User: The target is a TIGR02444 family protein from Pseudomonas.

Target sequence: MCLLLCGAWLEQRGVAYTFERVQALQLLARPWRTQVVEPLRQVRVQWRTMAQQDTQLASLRERVKTLEMEAERALLMRLETLAQAWPINEGVGQYGWLEGLATEAANLDHDALQRLRVVVANT

Starting minibinder: DEAEEKAEKLKRLARKMIRLIEALTRLIKKLTRRRRRRARRRAAARSSSRAARRREAEDDAIDMALQRLIRPAMFELMELMFEFRDELEDLAD

Folding the sequences together gives this model.
Amino acid sequence: MCLLLCGAWLEQRGVAYTFERVQALQLLARPWRTQVVEPLRQVRVQWRTMAQQDTQLASLRERVKTLEMEAERALLMRLETLAQAWPINEGVGQYGWLEGLATEAANLDHDALQRLRVVVANT
Amino acid sequence: DEAEEKAEKLKRLARKMIRLIEALTRLIKKLTRRRRRRARRRAAARSSSRAARRREAEDDAIDMALQRLIRPAMFELMELMFEFRDELEDLAD
Repeated sequence: MCLLLCGAWLEQRGVAYTFERVQALQLLARPWRTQVVEPLRQVRVQWRTMAQQDTQLASLRERVKTLEMEAERALLMRLETLAQAWPINEGVGQYGWLEGLATEAANLDHDALQRLRVVVANT
Repeated sequence: DEAEEKAEKLKRLARKMIRLIEALTRLIKKLTRRRRRRARRRAAARSSSRAARRREAEDDAIDMALQRLIRPAMFELMELMFEFRDELEDLAD
């Protein structure tokens, strides 16, 4: 998600991975996620079923999804701004942020298949 | 059949994310290799000549053009990940 994407950008810039830098990113991200992103997500989730039967609510829910995505984009830009203070070309190739993204994407494909198999089996 | 349609949509999104990650990986590796070559050339140079400055300007233009592709690709990947999560949460309720 946003932390993994920021890590991939840091790897491109050659910023050295450290536990302290990951903690700084997490500390910046936590209040934004908790106070901005998560409330929007909860509205989107709560409206899912009702919106299937109400066109006006479906339109509003799409706007909430857009706001949630823009909040995630804003978080990524905030993380990028924080990371700009760190030295570049210091630790090129030392951490596999891109491998982490590829593994997460492959796991999502596997998880999606397993979840759908359970749904099909229960019908 | 609704369940199979959702399965295919989620698989399609995951494959798009994997392809985008692979393209982004290639782009970042290309930029990293170019930056290492440029750093070695600068370290080996005793002085800055007109030819060396011209070569650096040309490399700057190439690297800037390549780097312009990274941020849009990152945002596109973020949007795909968001859409994938939204669809998974649909199934989880």

Model: All structures and binding changes here are computed predictions, not lab measurements.

User: The first mutant has R35G and F82M. Binder Arg35 hydrogen-bonds to the backbone of target Gln12, and Phe82 rests against target Lys65, Glu68 and Met69. Does it still hold on as well?

Model: No, it is predicted to hold less well, with no reliable placement on the target. Losing either the hydrogen bond or the broad aromatic ring could be responsible.

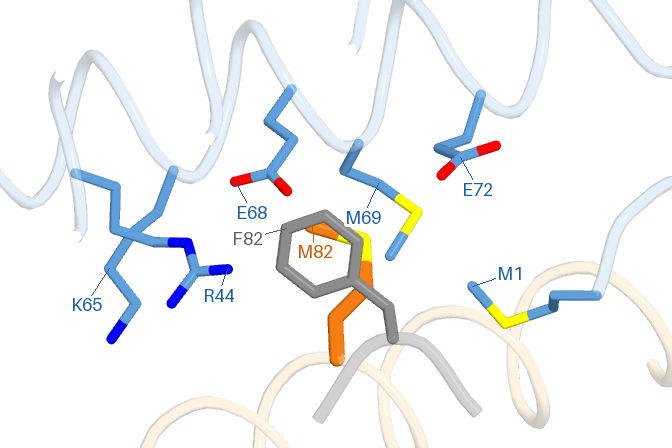
F82M near target Lys65, Glu68 and Met69, with the old side chain gray, the new one orange and target residues blue. These views use one predicted model apiece and draw its polar contacts as dashes; the text follows the consensus of the predictions, so the two can differ.

User: Binder Asp86 forms salt bridges with target Arg44, Arg61 and Lys65, and Glu89 with target Arg41, Arg44 and Arg48. With D86L and E89K, would binding suffer?

Model: Yes, predicted binding suffers, and the pose becomes uncertain. This patch is strongly positive, so removing the acids and adding a lysine probably trades attraction for repulsion.

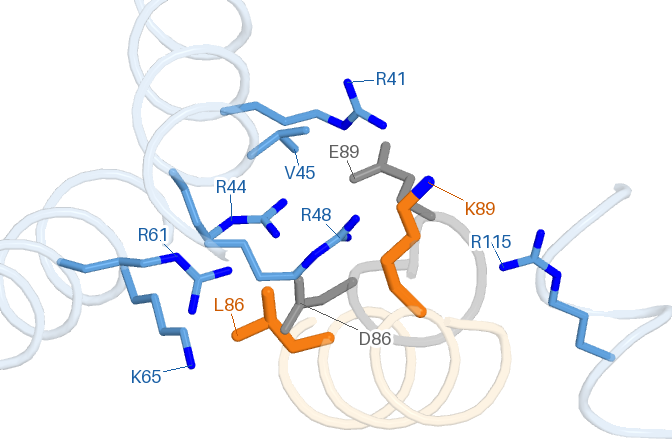
D86L and E89K among target Arg41, Arg44, Arg48, Arg61 and Lys65.

User: Binder Arg36 touches target Val92, while Asp93 grazes target Arg48 and Thr49. Is binding better or worse after R36S and D93N?

Model: Neither, it should be similar, so the starting design stays. Ser36 has no lasting contact and Asn93 only brushes target Arg48, suggesting the original contacts add little here.

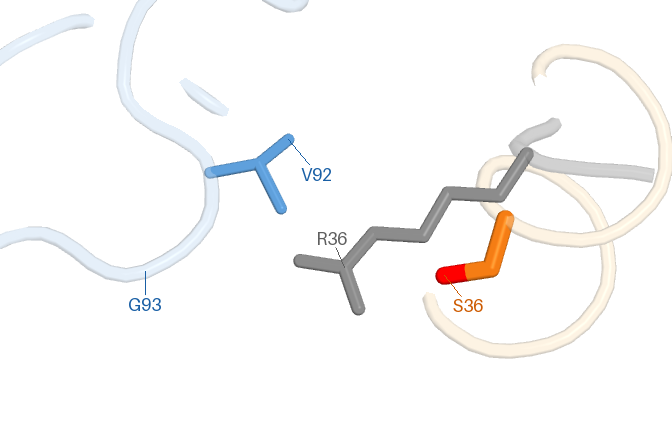
R36S beside target Val92 and Gly93.

User: Binder Arg71 pairs with target Glu80, and Leu77 lies against target Leu5. Do R71M and L77S favour binding?

Model: They disfavour it in the prediction, which finds no dependable pose. Methionine cannot form the salt bridge and serine offers little hydrophobic surface; either could matter.

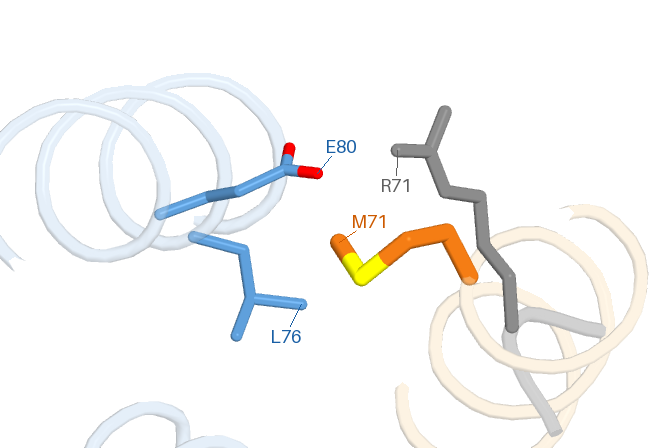
R71M near target Leu76 and Glu80.

User: Binder Met78 contacts target Leu5, Glu72 and Arg73, and Met81 contacts target Met1. Are M78L and M81N a help or a hindrance?

Model: A large predicted help, making this the best design so far. Leu78 keeps those partners and adds target Met1 and Met69, while Asn81 still meets Met1. Branched leucine may fill this hydrophobic site more snugly, though the mutations are not tested separately.

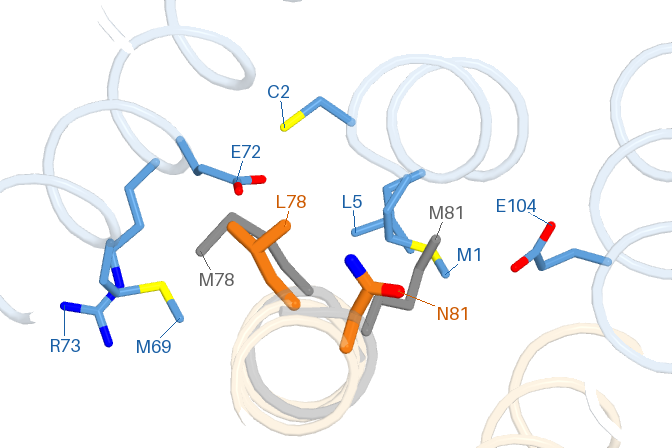
M78L and M81N with target Met1, Leu5, Met69, Glu72 and Arg73.

User: Next come I28M, R37A and D86E. Binder Ile28 touches target Ala8, Glu11, Gln12 and Leu98, Arg37 has no regular partner, and Asp86 bridges to target Arg44, Arg61 and Lys65. Where does this mutant stand?

Model: Behind the best design so far, as modelled. Met28 loses target Glu11 and Leu98, Glu86 loses Arg44, and Ala37 stays unengaged. Both longer side chains may fit less well.

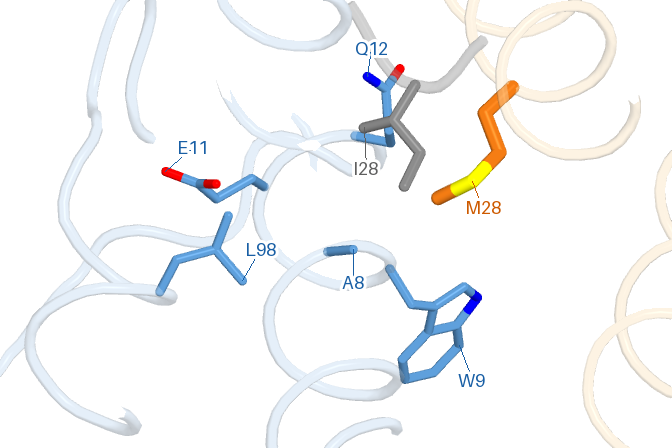
I28M near target Ala8, Glu11, Gln12 and Leu98.

User: Binder Arg35 bonds to target Gln12's backbone, Leu88 touches target Arg115, and Glu89 pairs with target Arg41 and Arg44. Does the R35I, L88I, E89K mutant hold on as well?

Model: No, its predicted hold is far weaker, without a trustworthy pose. Isoleucine's side chain cannot hydrogen-bond, and Lys89 again brings positive charge toward arginines, both plausible causes.

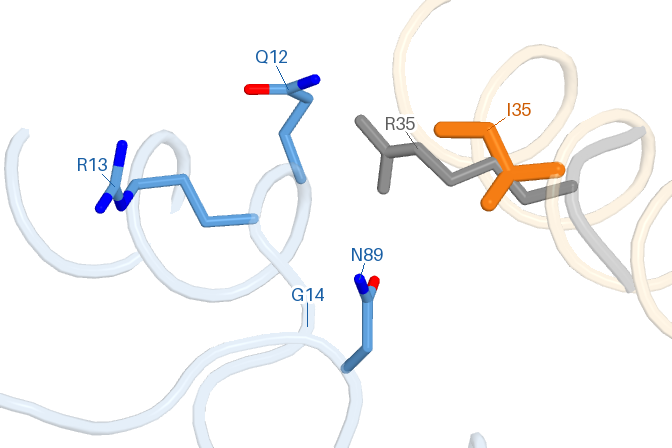
R35I overlaid on the earlier design's pose, near target Gln12 and Asn89.

User: Binder Arg36 now hydrogen-bonds to target Val92's backbone, and Arg71 still pairs with target Glu80. Would R36Q and R71N hurt binding?

Model: Yes, binding is expected to suffer. Gln36 only skims target Val92 and Gly93, and Asn71 only skims Trp9 and Glu80. Since an earlier mutant tolerates losing Arg36, the lost grip on Glu80 seems the likelier cause.

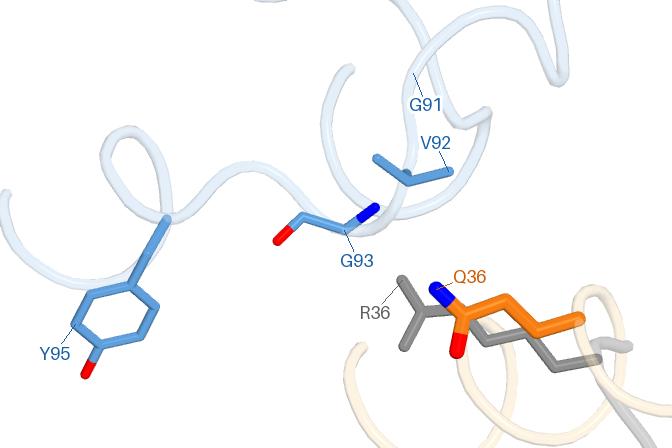
R36Q beside target Val92 and Gly93.

User: What about R71H, E79I and D90Q? Binder Arg71 pairs with target Glu80, Glu79 touches target Met69 and pairs with Arg73, and Asp90 pairs with target Arg48. Better or worse?

Model: Better, by prediction, and all three carry forward. His71 hydrogen-bonds to and lies against target Glu80, Ile79 touches Met69, and Gln90 touches Arg48. Close packing and a hydrogen bond may outweigh the lost salt bridges, though no single mutation can be credited.

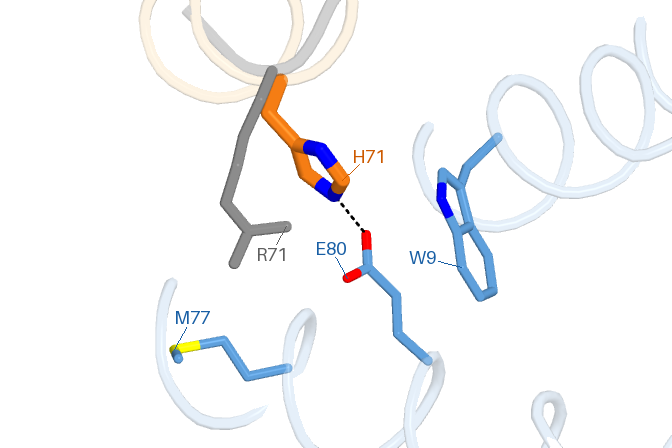
R71H with target Trp9, Met77 and Glu80.

User: Binder Leu10 has no stable contact, Arg36 touches target Val92, and Phe82 covers target Arg44, Lys65, Glu68 and Met69. Do L10R, R36I and F82L favour binding?

Model: They disfavour it in the model, and the binder shifts. Arg10 grazes target Val119, Ile36 loses contact, and Leu82 no longer reaches Arg44. Leucine may be too small to replace the ring.

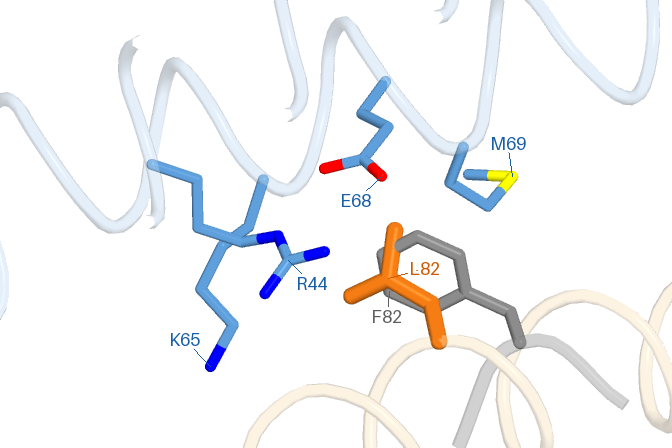
F82L near target Arg44, Lys65, Glu68 and Met69.

User: Binder Met17 touches target Leu108, and Glu89 bridges to target Arg41, Arg44 and Arg48. What is your verdict on M17F with E89D?

Model: A predicted hindrance. Phe17 meets target Met1 instead. Asp89 keeps the Arg44 salt bridge but loses the others, making a backbone hydrogen bond with Arg48. Reach probably matters here as well as charge.

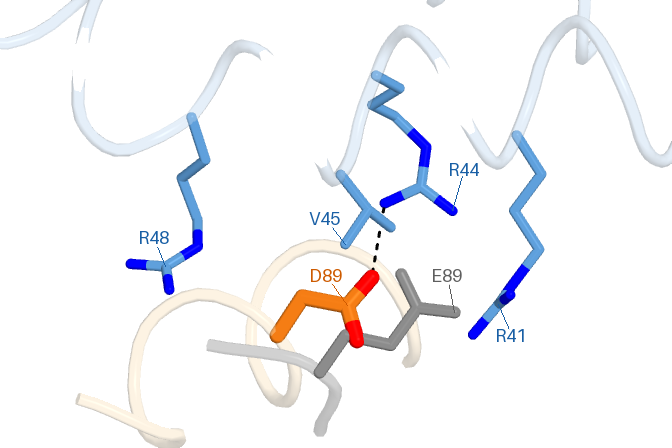
E89D among target Arg41, Arg44 and Arg48.

User: Binder Arg35 bonds to target Gln12's backbone and touches Val92, while Leu78 sits among target Met1, Leu5, Met69, Glu72 and Arg73. Where do R35K and L78A leave the binder?

Model: Far behind the best design so far in predicted binding, with no settled pose. Alanine probably leaves a cavity, and lysine may not reproduce arginine's hydrogen bonding.

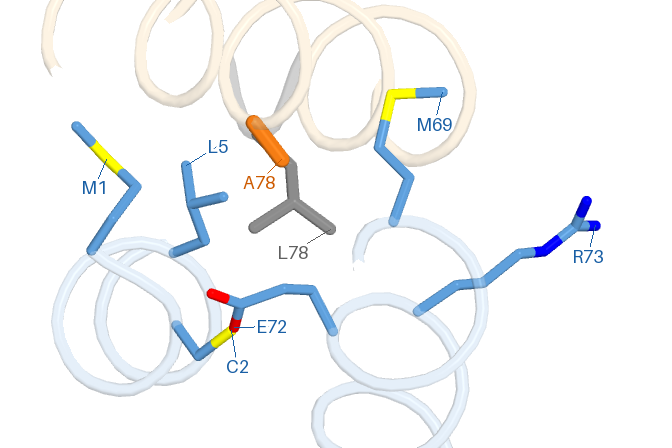
L78A with target Met1, Leu5, Met69, Glu72 and Arg73.

User: Binder Lys6 has no consistent partner, and Ile28 touches target Ala8, Glu11, Gln12 and Leu98. Does the K6L, I28M mutant hold on as well?

Model: No, it is computed to hold far less well. Leu6 stays out of contact, Met28 loses target Glu11, and binder Lys29 and Thr32 lose target Tyr95. That points toward methionine unsettling this stretch of helix, though an indirect effect of K6L is possible.

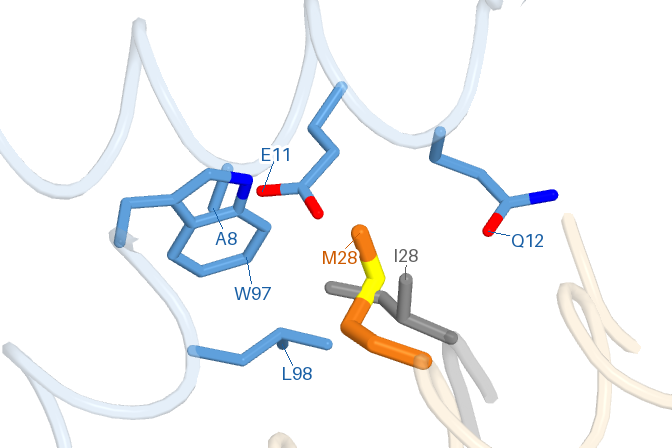
I28M beside target Ala8, Glu11, Gln12 and Leu98.

User: Consider A3R, I28L and L77I. Binder Ala3 has no firm contact, Ile28 has those same partners, and Leu77 touches target Met1 and Leu5. Would binding suffer?

Model: Yes, in the prediction. Arg3 gains a hydrogen bond to target Asn122's backbone and Ile77 keeps leucine's partners, but Leu28 loses Glu11 and the binder again lets go of Tyr95. Shape at position 28 may matter, since leucine and isoleucine are the same size.

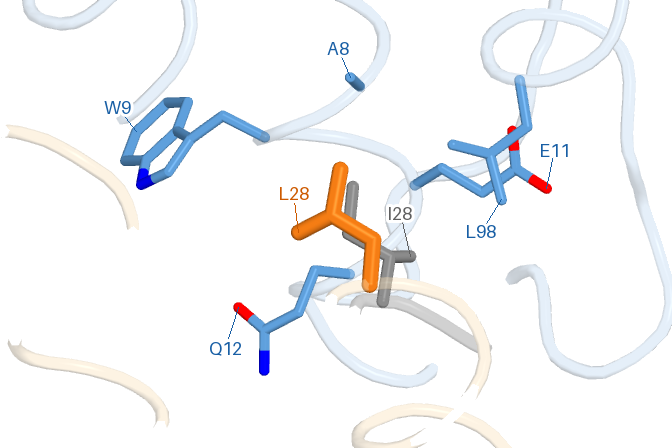
I28L near target Ala8, Glu11, Gln12 and Leu98.

User: Binder Lys11 grazes target Leu113, Ile28 sits by target Ala8, Glu11, Gln12 and Leu98, and Leu88 now lacks a steady partner. Better or worse after K11Q, I28Y and L88F?

Model: Much worse, the model suggests. Gln11 reaches target Ala112, Phe88 reaches Asp111 and Arg115, and Tyr28 swaps Glu11 for Trp9. The bulky tyrosine may displace its helix, since binder Ile18, Ile21 and Lys29 all lose contacts.

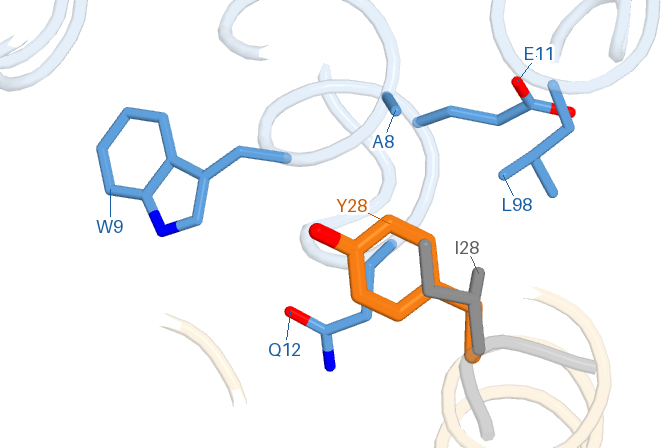
I28Y with target Ala8, Trp9, Glu11, Gln12 and Leu98.

User: Binder Ile28 sits as before, Phe84 touches target Leu108, and Asp86 bridges to target Arg44, Arg48, Arg61 and Lys65. Do I28L, F84Y and D86E favour binding?

Model: They are predicted to disfavour it. Leu28 again misses target Glu11, Tyr84 hardly meets Leu108, and Glu86 keeps salt bridges only to Arg44 and Arg61. Each change looks conservative, yet each may loosen the fit.

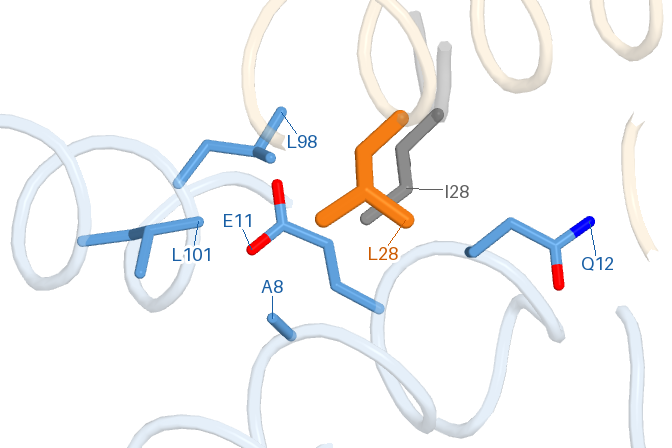
I28L beside target Ala8, Glu11, Gln12 and Leu98.

User: Binder Ile21 touches target Leu101 and Ala105, Met74 touches target Leu5, Trp9 and Leu76, and Leu91 has no persistent contact. Are I21H, M74Y and L91Y a help or a hindrance?

Model: A large predicted hindrance, leaving no convincing pose. Polar histidine probably suits its hydrophobic neighbours poorly, and Tyr74 may crowd its site.

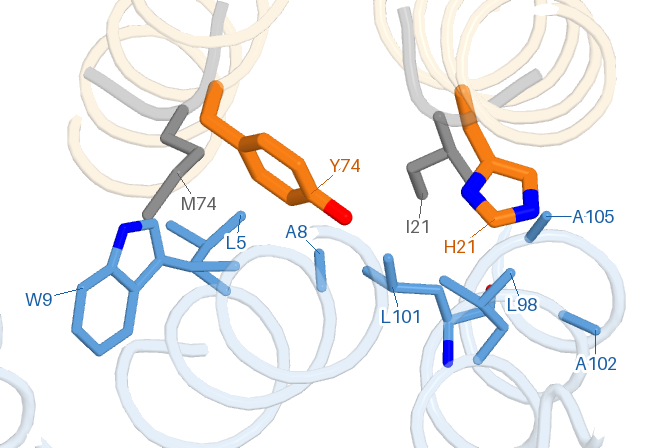
M74Y and I21H overlaid on the earlier design's pose, near target Leu5, Trp9, Leu101 and Ala105.

User: Binder Ile28 contacts target Ala8, Glu11, Gln12 and Leu98, and Leu31 just brushes target Gln12. Where does the I28V, L31V mutant stand?

Model: Ahead in predicted binding, so it becomes the best design so far. Val28 keeps all those partners and Val31 settles against target Gln12. Binder Leu24 gains target Ala8, while Thr32 and Arg35 gain hydrogen bonds to target Glu11's backbone and Asn89, respectively. The smaller pair may let the helix sit closer.

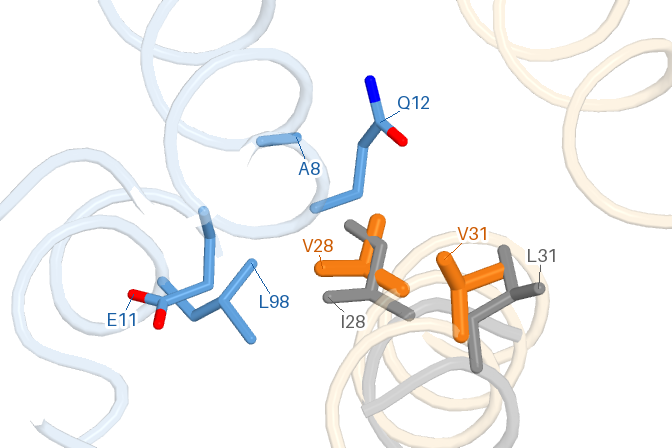
I28V and L31V with target Ala8, Glu11, Gln12 and Leu98.

User: Binder Leu24 touches target Ala8, and Asp93 now forms a salt bridge with target Arg48. Does the L24A, D93N mutant hold on as well?

Model: No, it is predicted to hold far less well, and its placement is uncertain. D93N is tolerated in an earlier mutant, which points toward a gap left by L24A, but Asp93 has no salt bridge to lose in that earlier case.

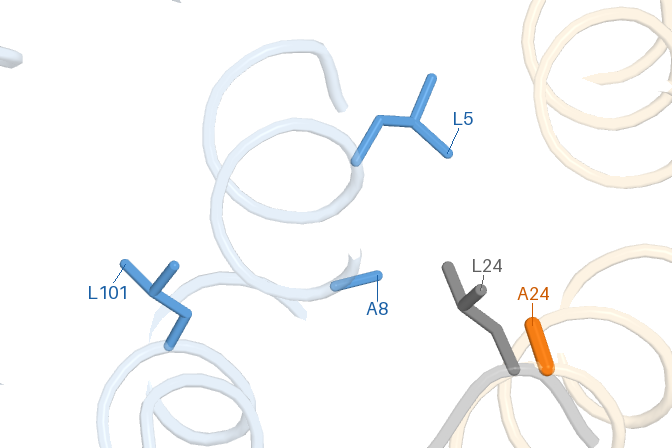
L24A near target Leu5, Ala8 and Leu101.

User: Which design is best overall, and what does this target want?

Model: The best carries I28V, L31V, R71H, M78L, E79I, M81N and D90Q, and is predicted to bind far better than the start.

Final sequence: DEAEEKAEKLKRLARKMIRLIEALTRLVKKVTRRRRRRARRRAAARSSSRAARRREAEDDAIDMALQRLIHPAMFELLILNFEFRDELEQLAD

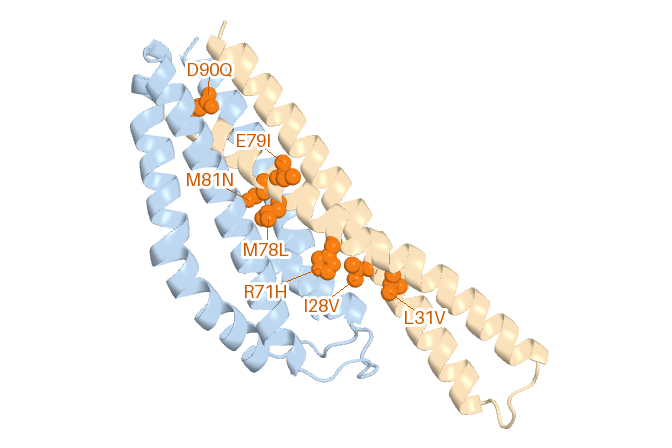
The final complex, with the target pale blue, the binder pale orange and side chains that differ from the start as orange spheres.

Mutations always come in groups, so preferences at single positions are inferences. On the binder's first helix, the predictions favour hydrophobic Ile21 and Leu24 against target Leu101 and Ala8, and compact valines at 28 and 31 beside target Gln12. Every mutant with methionine, leucine or tyrosine at 28 fares worse, as does every one replacing Arg35, which bonds to Gln12's backbone.

On the second helix, they favour binder Met74, Leu77 and Leu78 around target Leu5, aromatic Phe82 over target Met69, and a residue at 71 that bonds to target Glu80, such as histidine. The target's positive patch of Arg41, Arg44, Arg48, Arg61 and Lys65 appears to want acids of the proper length: aspartate at binder position 86 and glutamate at 89.

The predictions argue against positive charge at 89, alanine at 24 or 78, and polar or bulky replacements in the closely packed hydrophobic sites.